Designing a minibinder against diadenosine hexaphosphate hydrolase

This site on bacterial diadenosine hexaphosphate hydrolase mixes oily side chains with charged ones. Aromatic and aliphatic residues lie among lysines, glutamates and exposed backbone, so a binder has to cover the nonpolar surface without stranding the polar groups beside it.

Target sequence: MRYELAATTFVFNGDRFAIHFHEKVKKWLPPGGHVEQNELPHEAAIREVLEELGVKPRLLFNSSPDYGIETVPLPVAILVENIDGEHCHTDMIYAAVSDSETIIEPFSWVTIEEAELMGAPKDVVVLAKECLEIVRKAGSRQQPSSHPHKSL

Starting design, a helical minibinder of 66 residues: NEERRRLLDLLRLMQEELASVAPHNGFSAEDVEDIFQTMEEMAAQGATQRELQRYLIRRVREIAQQ

The two are predicted to dock like this:
């Protein structure tokens, strides 16, 4: 069994997030891809969103205490996804926002209800709901400086 | 050509996904067939995958809200 790190990002613009029908996985999925050598998972998340959607996302994450060493944005969840019988992804899940409606083929902005109606996987629907709650909490606090509690 | 063949195969996979959730979501088999017949016609006329996805999204929303 080969395990590879992946990052997947639920990028929200309002109540809609970016999704496409992924040809190889054969499922409705948000943007994502593997973490490259010498790349941190949150860096992969940002890179994949920029490449696939054409926007720079603002990741949302809980701040960490000062451990005396550099910390990174925490994922919302970590999943193990079996791609085929010999290959698994350890998938780091991030929540993000974009103020731009710019989007690149083949992605579309959808509500969570629309994604569910189209047959998006249960984990995508559940995670989208969790990420939207995070997005809404960040918006209801009204940003004082243009970043979440901790800058990227 | 190869790109057209891949797109048509993709539509078949998308149709299978919609059909699998259709009974739970209140879609008839006729709804699913009508949607994908239209999408195949759109693809034959040069529609992109995003245009096809946008059509699918609109149709499922319309049917669910009827």
């Amino acid at each position: 069994m080969r395990y590879e790190l992946a990052a997947t990002t639920f990028v929200f613009n309002g109540d809609r997030f970016a999704i496409h029908f992924h040809e190889k996985v054969k499922k409705w999925l948000p943007p994502g891809g593997h973490v490259e050598q010498n790349e941190l998972p949150h860096e992969a998340a940002i890179r994949e969103v920029l490449e696939e959607l054409g926007v720079k996302p603002r990741l949302l994450f809980n701040s960490s205490p000062d451990y005396g060493i550099e910390t990174v944005p925490l994922p919302v969840a970590i999943l193990v996804e079996n791609i085929d019988g010999e290959h698994c992804h350890t998938d780091m899940i991030y929540a993000a926002v974009s103020d731009s409606e710019t989007i690149i083929e083949p992605f579309s902005w959808v509500t969570i209800e629309e994604a569910e109606l189209m047959g998006a996987p249960k984990d995508v629907v559940v995670l989208a709901k969790e990420c939207l709650e995070i997005v809404r909490k960040a918006g209801s606090r009204q940003q004082p400086s243009s970043h979440p509690h901790k800058s990227l | 050509n190869e790109e057209r063949r891949r797109l048509l195969d993709l539509l078949r996979l998308m149709q299978e996904e919609l059909a699998s959730v259709a009974p739970h979501n209140g879609f008839s088999a006729e709804d699913v067939e009508d949607i994908f017949q239209t999408m195949e016609e759109m693809a034959a006329q040069g529609a992109t995958q995003r245009e096809l996805q946008r059509y699918l999204i609109r149709r499922v929303r319309e049917i669910a809200q009827q």

All structures and binding effects here are computed, and none has been checked by experiment. Each round makes one change to the template, meaning the best design so far, and is judged against it.

Round 1. E17Q alters a glutamate in the binder's first helix that rests on target F21 and forms a salt bridge with target K27. The change is expected to reduce affinity and is dropped. Glutamine keeps the F21 contact and hydrogen-bonds to the backbone of target G119, but binder L56 loses touch with target M118. Giving up a negative charge near the target's lysines may be the cost.

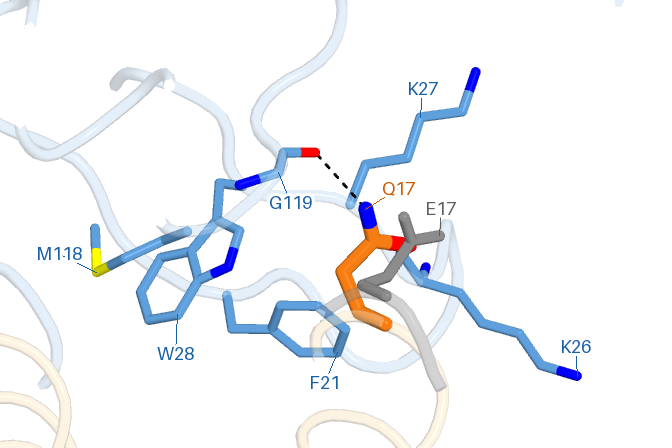
E17Q near target F21, K27 and G119, with the old side chain in gray, the new one in orange and target residues in blue. Dashes in these pictures mark polar contacts in a single prediction; the text goes by what most predictions agree on, which may be fewer bonds.

Round 2. L10W replaces a first-helix leucine lying against target F21 and E23. Lower affinity is expected, so leucine stays. The variant cannot be placed on the target with confidence, which leaves its contacts unknown. The indole ring may simply be too large for this spot.

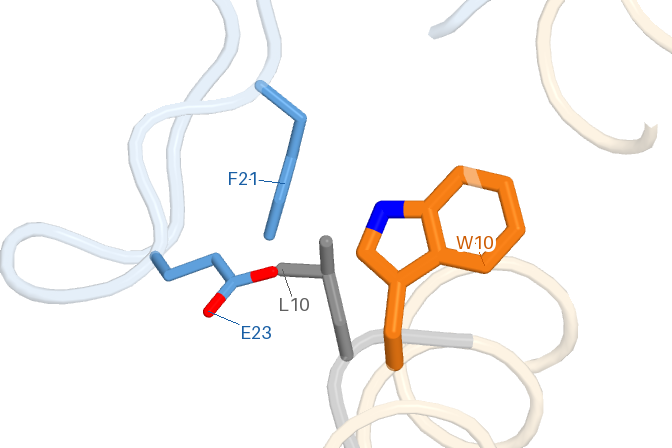
L10W with target F21 and E23.

Round 3. L13G removes a first-helix side chain that touches target F21 and K26. This is expected to enhance affinity greatly, and the variant becomes the template. Glycine only grazes F21, and binder N25 loses its hydrogen bond to the backbone of target L117, but binder D9 gains a salt bridge with K26. The leucine may have been crowding that lysine and keeping it from an acidic partner.

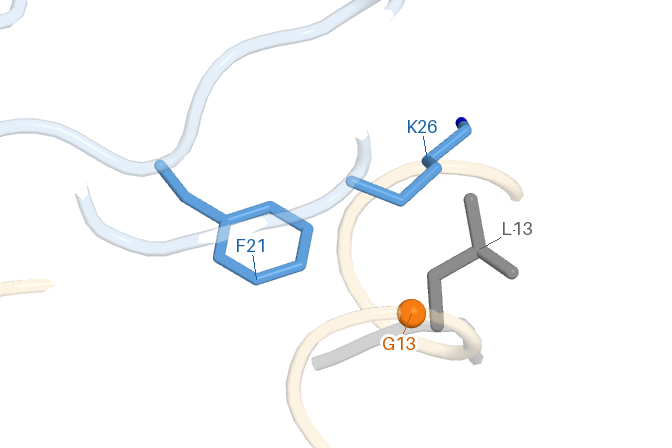
L13G with target F21 and K26.

Round 4. L10I swaps the leucine against target F21 and E23 for its isomer. Affinity is expected to rise, and the change is carried forward. Isoleucine keeps the E23 contact but not, in this model, the one with F21. The contacts do not explain the gain, though branching closer to the backbone may give a better fit.

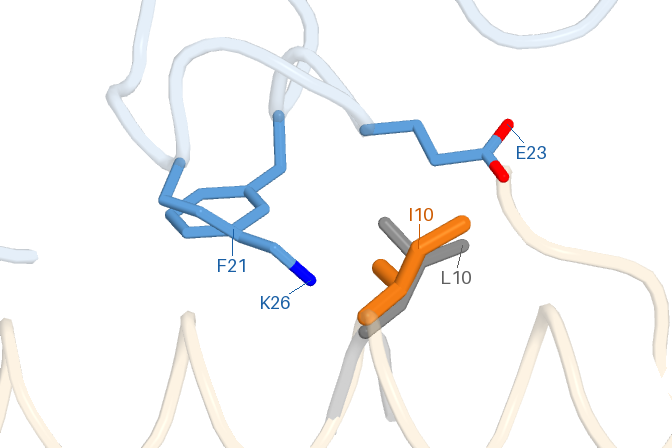
L10I with target F21, E23 and K26.

Round 5. V60E puts an acid in the binder's third helix, where valine leans on target L117. A large drop in affinity is expected, and the template stands. No reliable bound arrangement emerges. A carboxylate would probably be costly to bury against leucine, and the nearby target E114 and E116 could repel it.

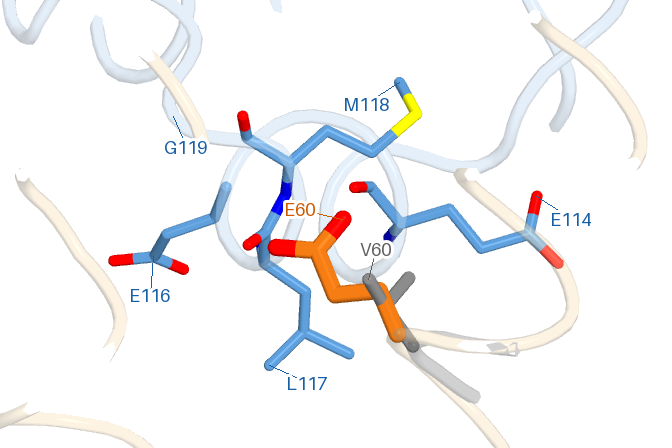
V60E laid onto the earlier design's pose, with target E114, E116, L117 and M118.

Round 6. I57Y enlarges a third-helix residue nestled against target V110, E114 and M118. The change is expected to reduce affinity sharply and is discarded. Tyrosine reaches the same residues. Elsewhere, binder Q49 loses its backbone hydrogen bond with target E105, while binder R50 gains a bond to the backbone of target F107. These shifts suggest that the ring displaces the helix from a closer fit.

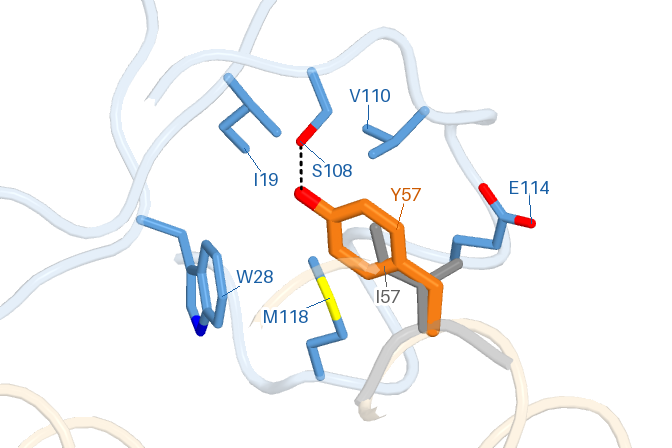
I57Y with target V110, E114 and M118.

Round 7. M14F replaces a first-helix methionine that lies across target F21 and W28. Expected affinity falls steeply, so methionine is retained. Phenylalanine meets both rings, but the binder's Q49 loses its backbone bond with target E105, and its R50 pulls away from target P106 and F107 despite a new hydrogen bond to the F107 backbone. A rigid ring probably cannot mold itself to this surface as methionine does.

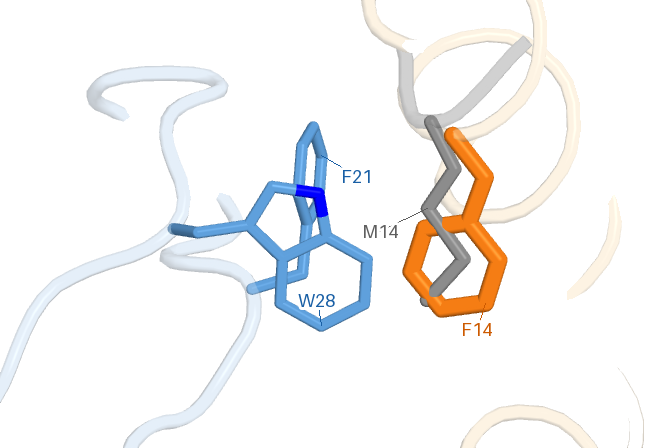
M14F with target F21 and W28.

Round 8. L56F changes a third-helix leucine seated on target W28 and M118. Much lower affinity is expected, and the variant is set aside. Phenylalanine keeps both partners, yet binder Q49 loses its hydrogen bonds to target F21 and E105, and binder R50 leaves target P106. The extra bulk seems to lift the start of the helix off the target.

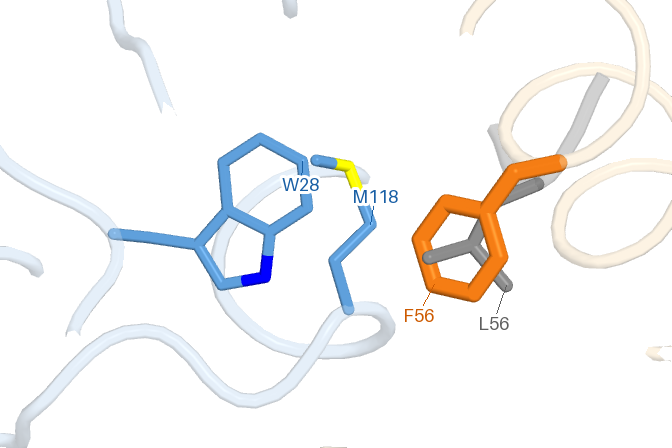
L56F with target W28 and M118.

Round 9. A44E adds a charge in the binder's second helix, where alanine has no lasting contact with the target. Affinity is expected to stay about the same, and the template is unchanged. Glutamate makes no lasting contact either, presumably because the position lies outside the interface.

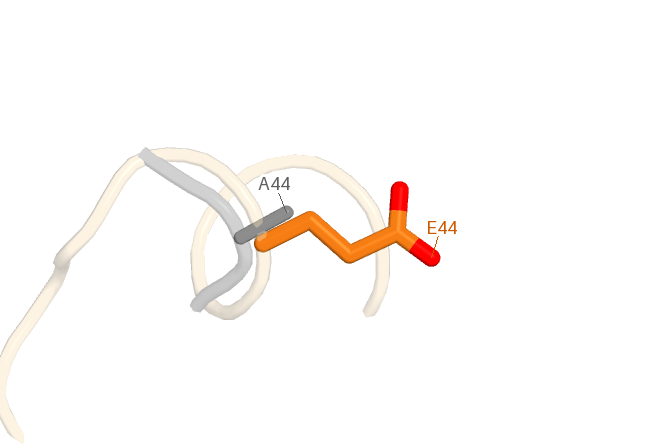
A44E, with no target residue close enough to be drawn.

Round 10. M14Y puts tyrosine in place of the methionine on target F21 and W28. This is expected to reduce affinity substantially and is not adopted. Tyrosine touches both residues, and binder E17 now reaches W28. However, binder Q49 loses its hydrogen bonds to target F21 and E105, and binder R50 loses its bond to the backbone of target I103. As with phenylalanine, a ring here appears to disturb the third helix's polar contacts.

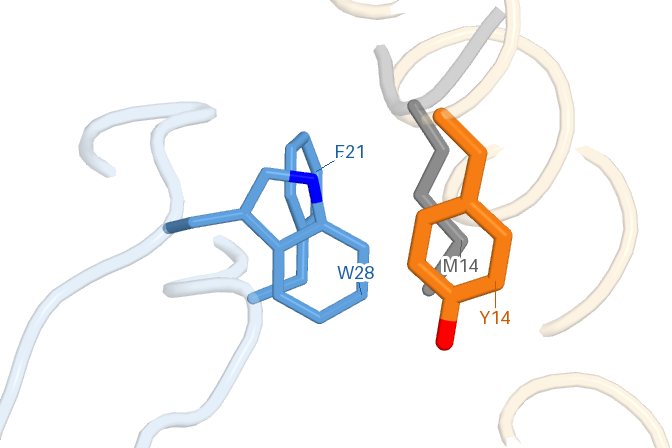
M14Y with target F21 and W28.

Round 11. L18F enlarges a first-helix leucine that touches target M118. Little change in affinity is expected, so leucine remains. Phenylalanine adds a contact with target L117, and binder R50 trades its packing against target F107 for a hydrogen bond to that residue's backbone. Binder Q49 and R50 both lose backbone bonds with target E105, so gains and losses may cancel.

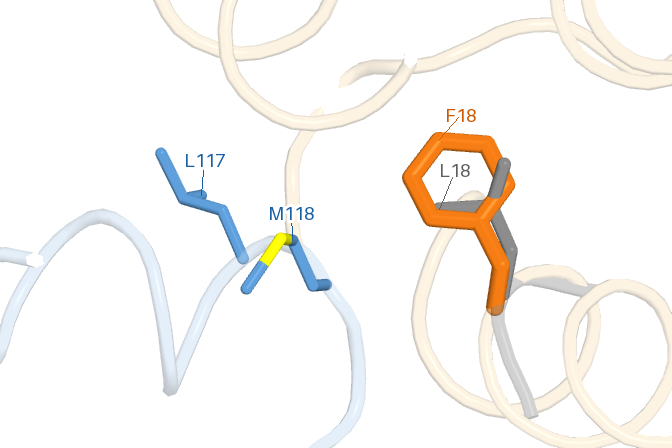
L18F with target L117 and M118.

Round 12. L56K substitutes lysine for the leucine on target W28 and M118. The expected result is a severe reduction in affinity, and the change is left out. The model finds no convincing placement for this variant. Burying a charge on so nonpolar a patch is the likely penalty, and together with L56F this suggests that both size and polarity matter here.

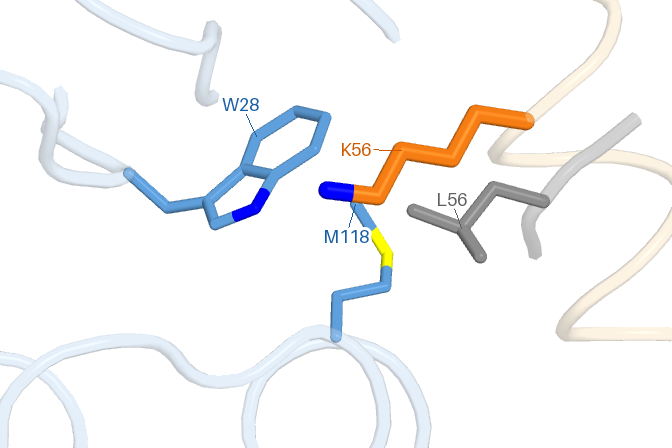
L56K with target W28 and M118.

Round 13. V21E replaces a first-helix valine resting over target G119. It is expected to reduce affinity, so valine is kept. Glutamate still touches G119 but finds no charged partner. It may shed water without compensation, or be repelled by the nearby target E116.

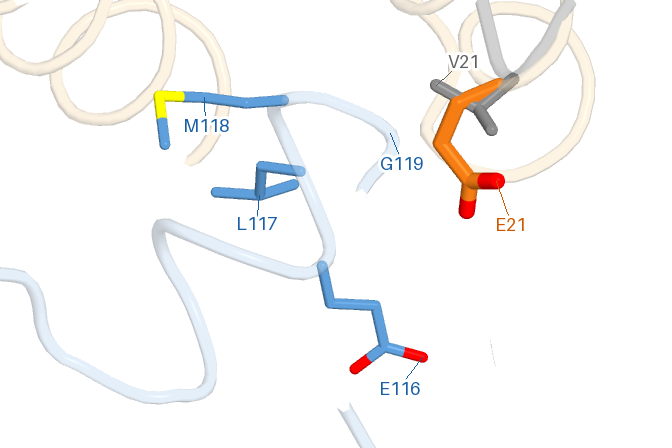
V21E with target E116, L117, M118 and G119.

Round 14. I63L changes a third-helix isoleucine that makes no steady contact with the target. The change is expected to enhance affinity and joins the template. Leucine also stays clear of the target, so the contacts offer no explanation. It generally favors helices more than isoleucine does and may steady the binder's own fold.

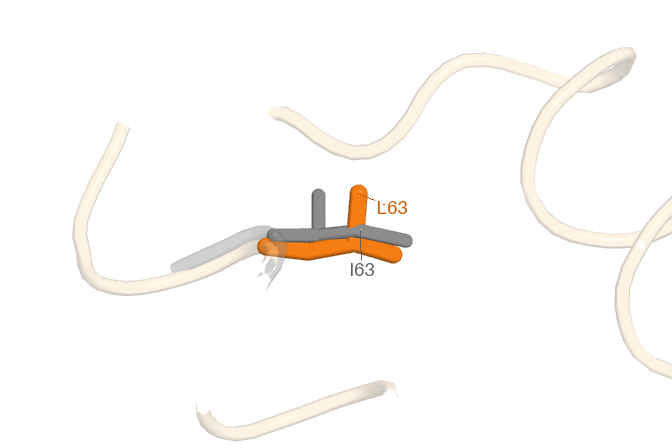
I63L, with no target residue near enough to show.

Round 15. R54D reverses the charge of a third-helix residue that only brushes target S108. Higher affinity is expected, making this the new template. Aspartate hydrogen-bonds to S108. Binder R50 gains contact with target E105 and a bond to the backbone of target F107, while binder N25 recovers its bond to the backbone of target L117. The short acceptor probably suits the serine and lets the helix settle against the target.

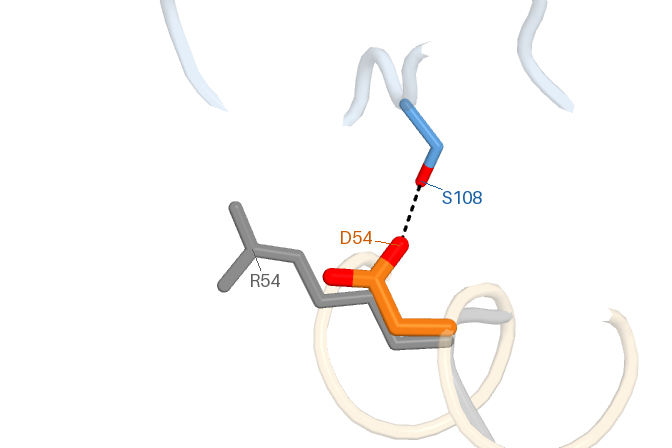
R54D with target S108.

Round 16. T48A trims a threonine in the loop before the binder's third helix, where it hydrogen-bonds to target E105. No clear shift in affinity is expected, and threonine stays. Alanine scarcely reaches E105, and binder N25 and A64 lose, respectively, a hydrogen bond and a packing contact with target L117. The threonine's bond apparently adds little, perhaps because water can replace it.

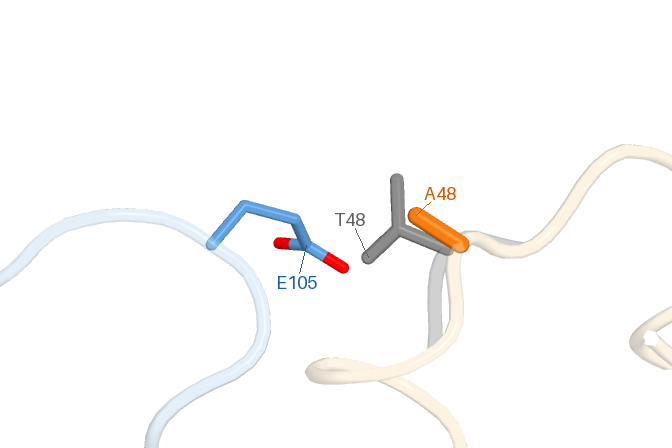
T48A with target E105.

Round 17. F27M replaces a phenylalanine in the loop after the binder's first helix, which sits against target L117. Expected affinity is essentially unchanged, so the template holds. Methionine makes only glancing contact with L117. Binder N25 loses its bond to the L117 backbone, and binder Q49 loses its bond with target E105. The ring seems to be a minor part of the cover over L117.

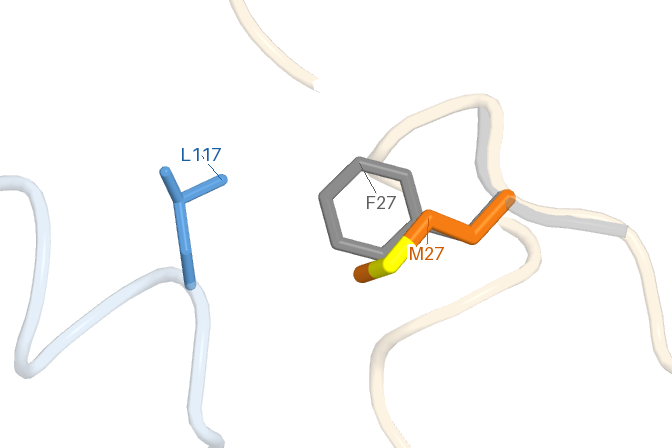
F27M with target L117.

Round 18. E17D shortens the glutamate that touches target F21 and pairs with target K27. Affinity is expected to be similar, and the change is not carried forward. Aspartate gives up both partners and lies against target G119. Binder D9 loses its salt bridge with target K26, and the binder's N25 hydrogen bond and A64 contact with target L117 also go. Compared with E17Q, tested on an earlier template, this suggests that negative charge here matters more than the particular K27 pairing.

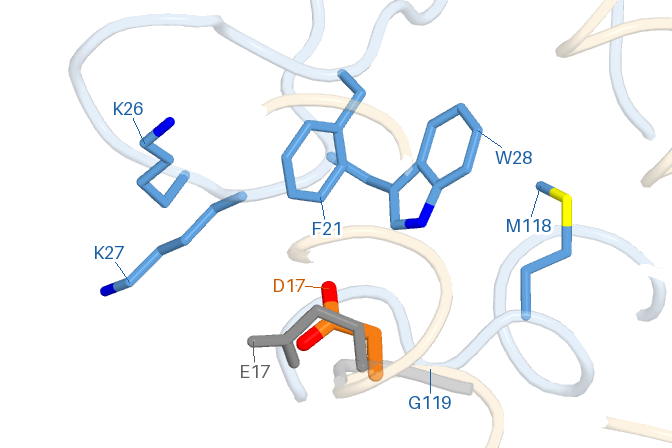
E17D with target F21, K26, K27 and G119.

Round 19. R6K exchanges a first-helix arginine that touches target E23 and forms a salt bridge with it. The expected affinity hardly moves, and arginine remains. Lysine stays against E23 without the salt bridge, and the pairing of binder D9 with target K26 also lapses. These ion pairs may be too exposed to water to contribute much.

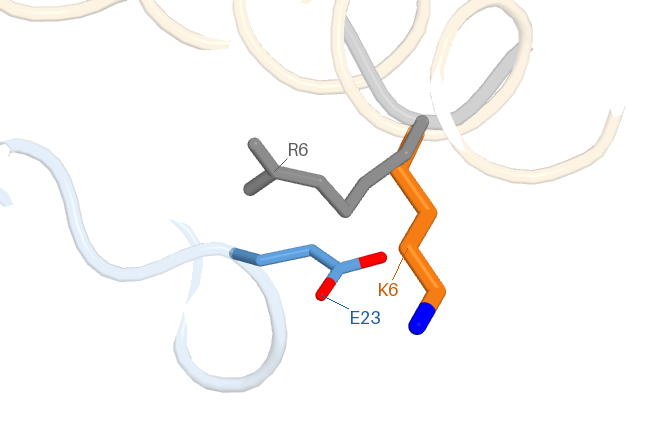
R6K with target E23.

The best design overall is the template from round 15, carrying L10I+L13G+R54D+I63L. It is expected to have much higher affinity than the starting design, and its interface is modeled with confidence.

Final design: NEERRRLLDILRGMQEELASVAPHNGFSAEDVEDIFQTMEEMAAQGATQRELQDYLIRRVRELAQQ

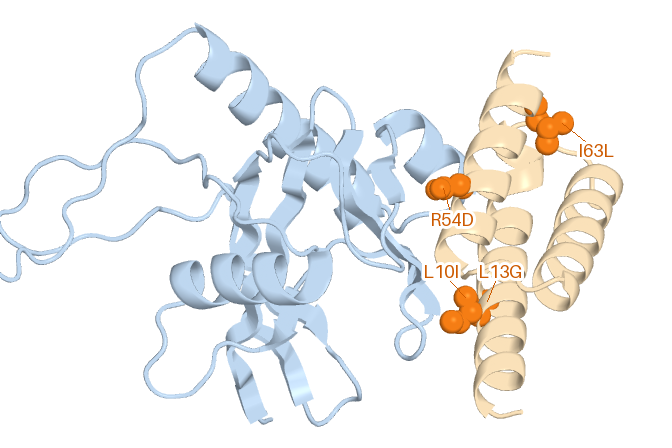
The whole final complex, with the target in pale blue, the binder in pale orange and side chains that differ from the start as orange spheres.

The predictions favor a nonpolar center of modestly sized side chains. Binder M14 covers target F21 and W28, L56 covers target W28 and M118, I57 lies on target V110, E114 and M118, and V60 meets target L117 and M118. Avoid aromatic rings at binder positions 14, 56 and 57, and charges at 56 and 60. Along the first helix, the models prefer isoleucine to leucine or tryptophan at 10, glycine to leucine at 13, an acid at 17, and valine to glutamate at 21. Away from the target, leucine is favored at 63.

Around that center, the predictions favor polar groups that meet the target's backbone and S108. Binder Q49, R50 and Q53 hydrogen-bond to target F21 and the stretch from I103 to S108, while binder R61 pairs with target E114, although these binder positions are never varied. At binder position 54, a short acceptor for target S108 is preferred to arginine. Binder positions 6, 18, 27, 44 and 48 tolerate the changes tried, with no clear predicted gain.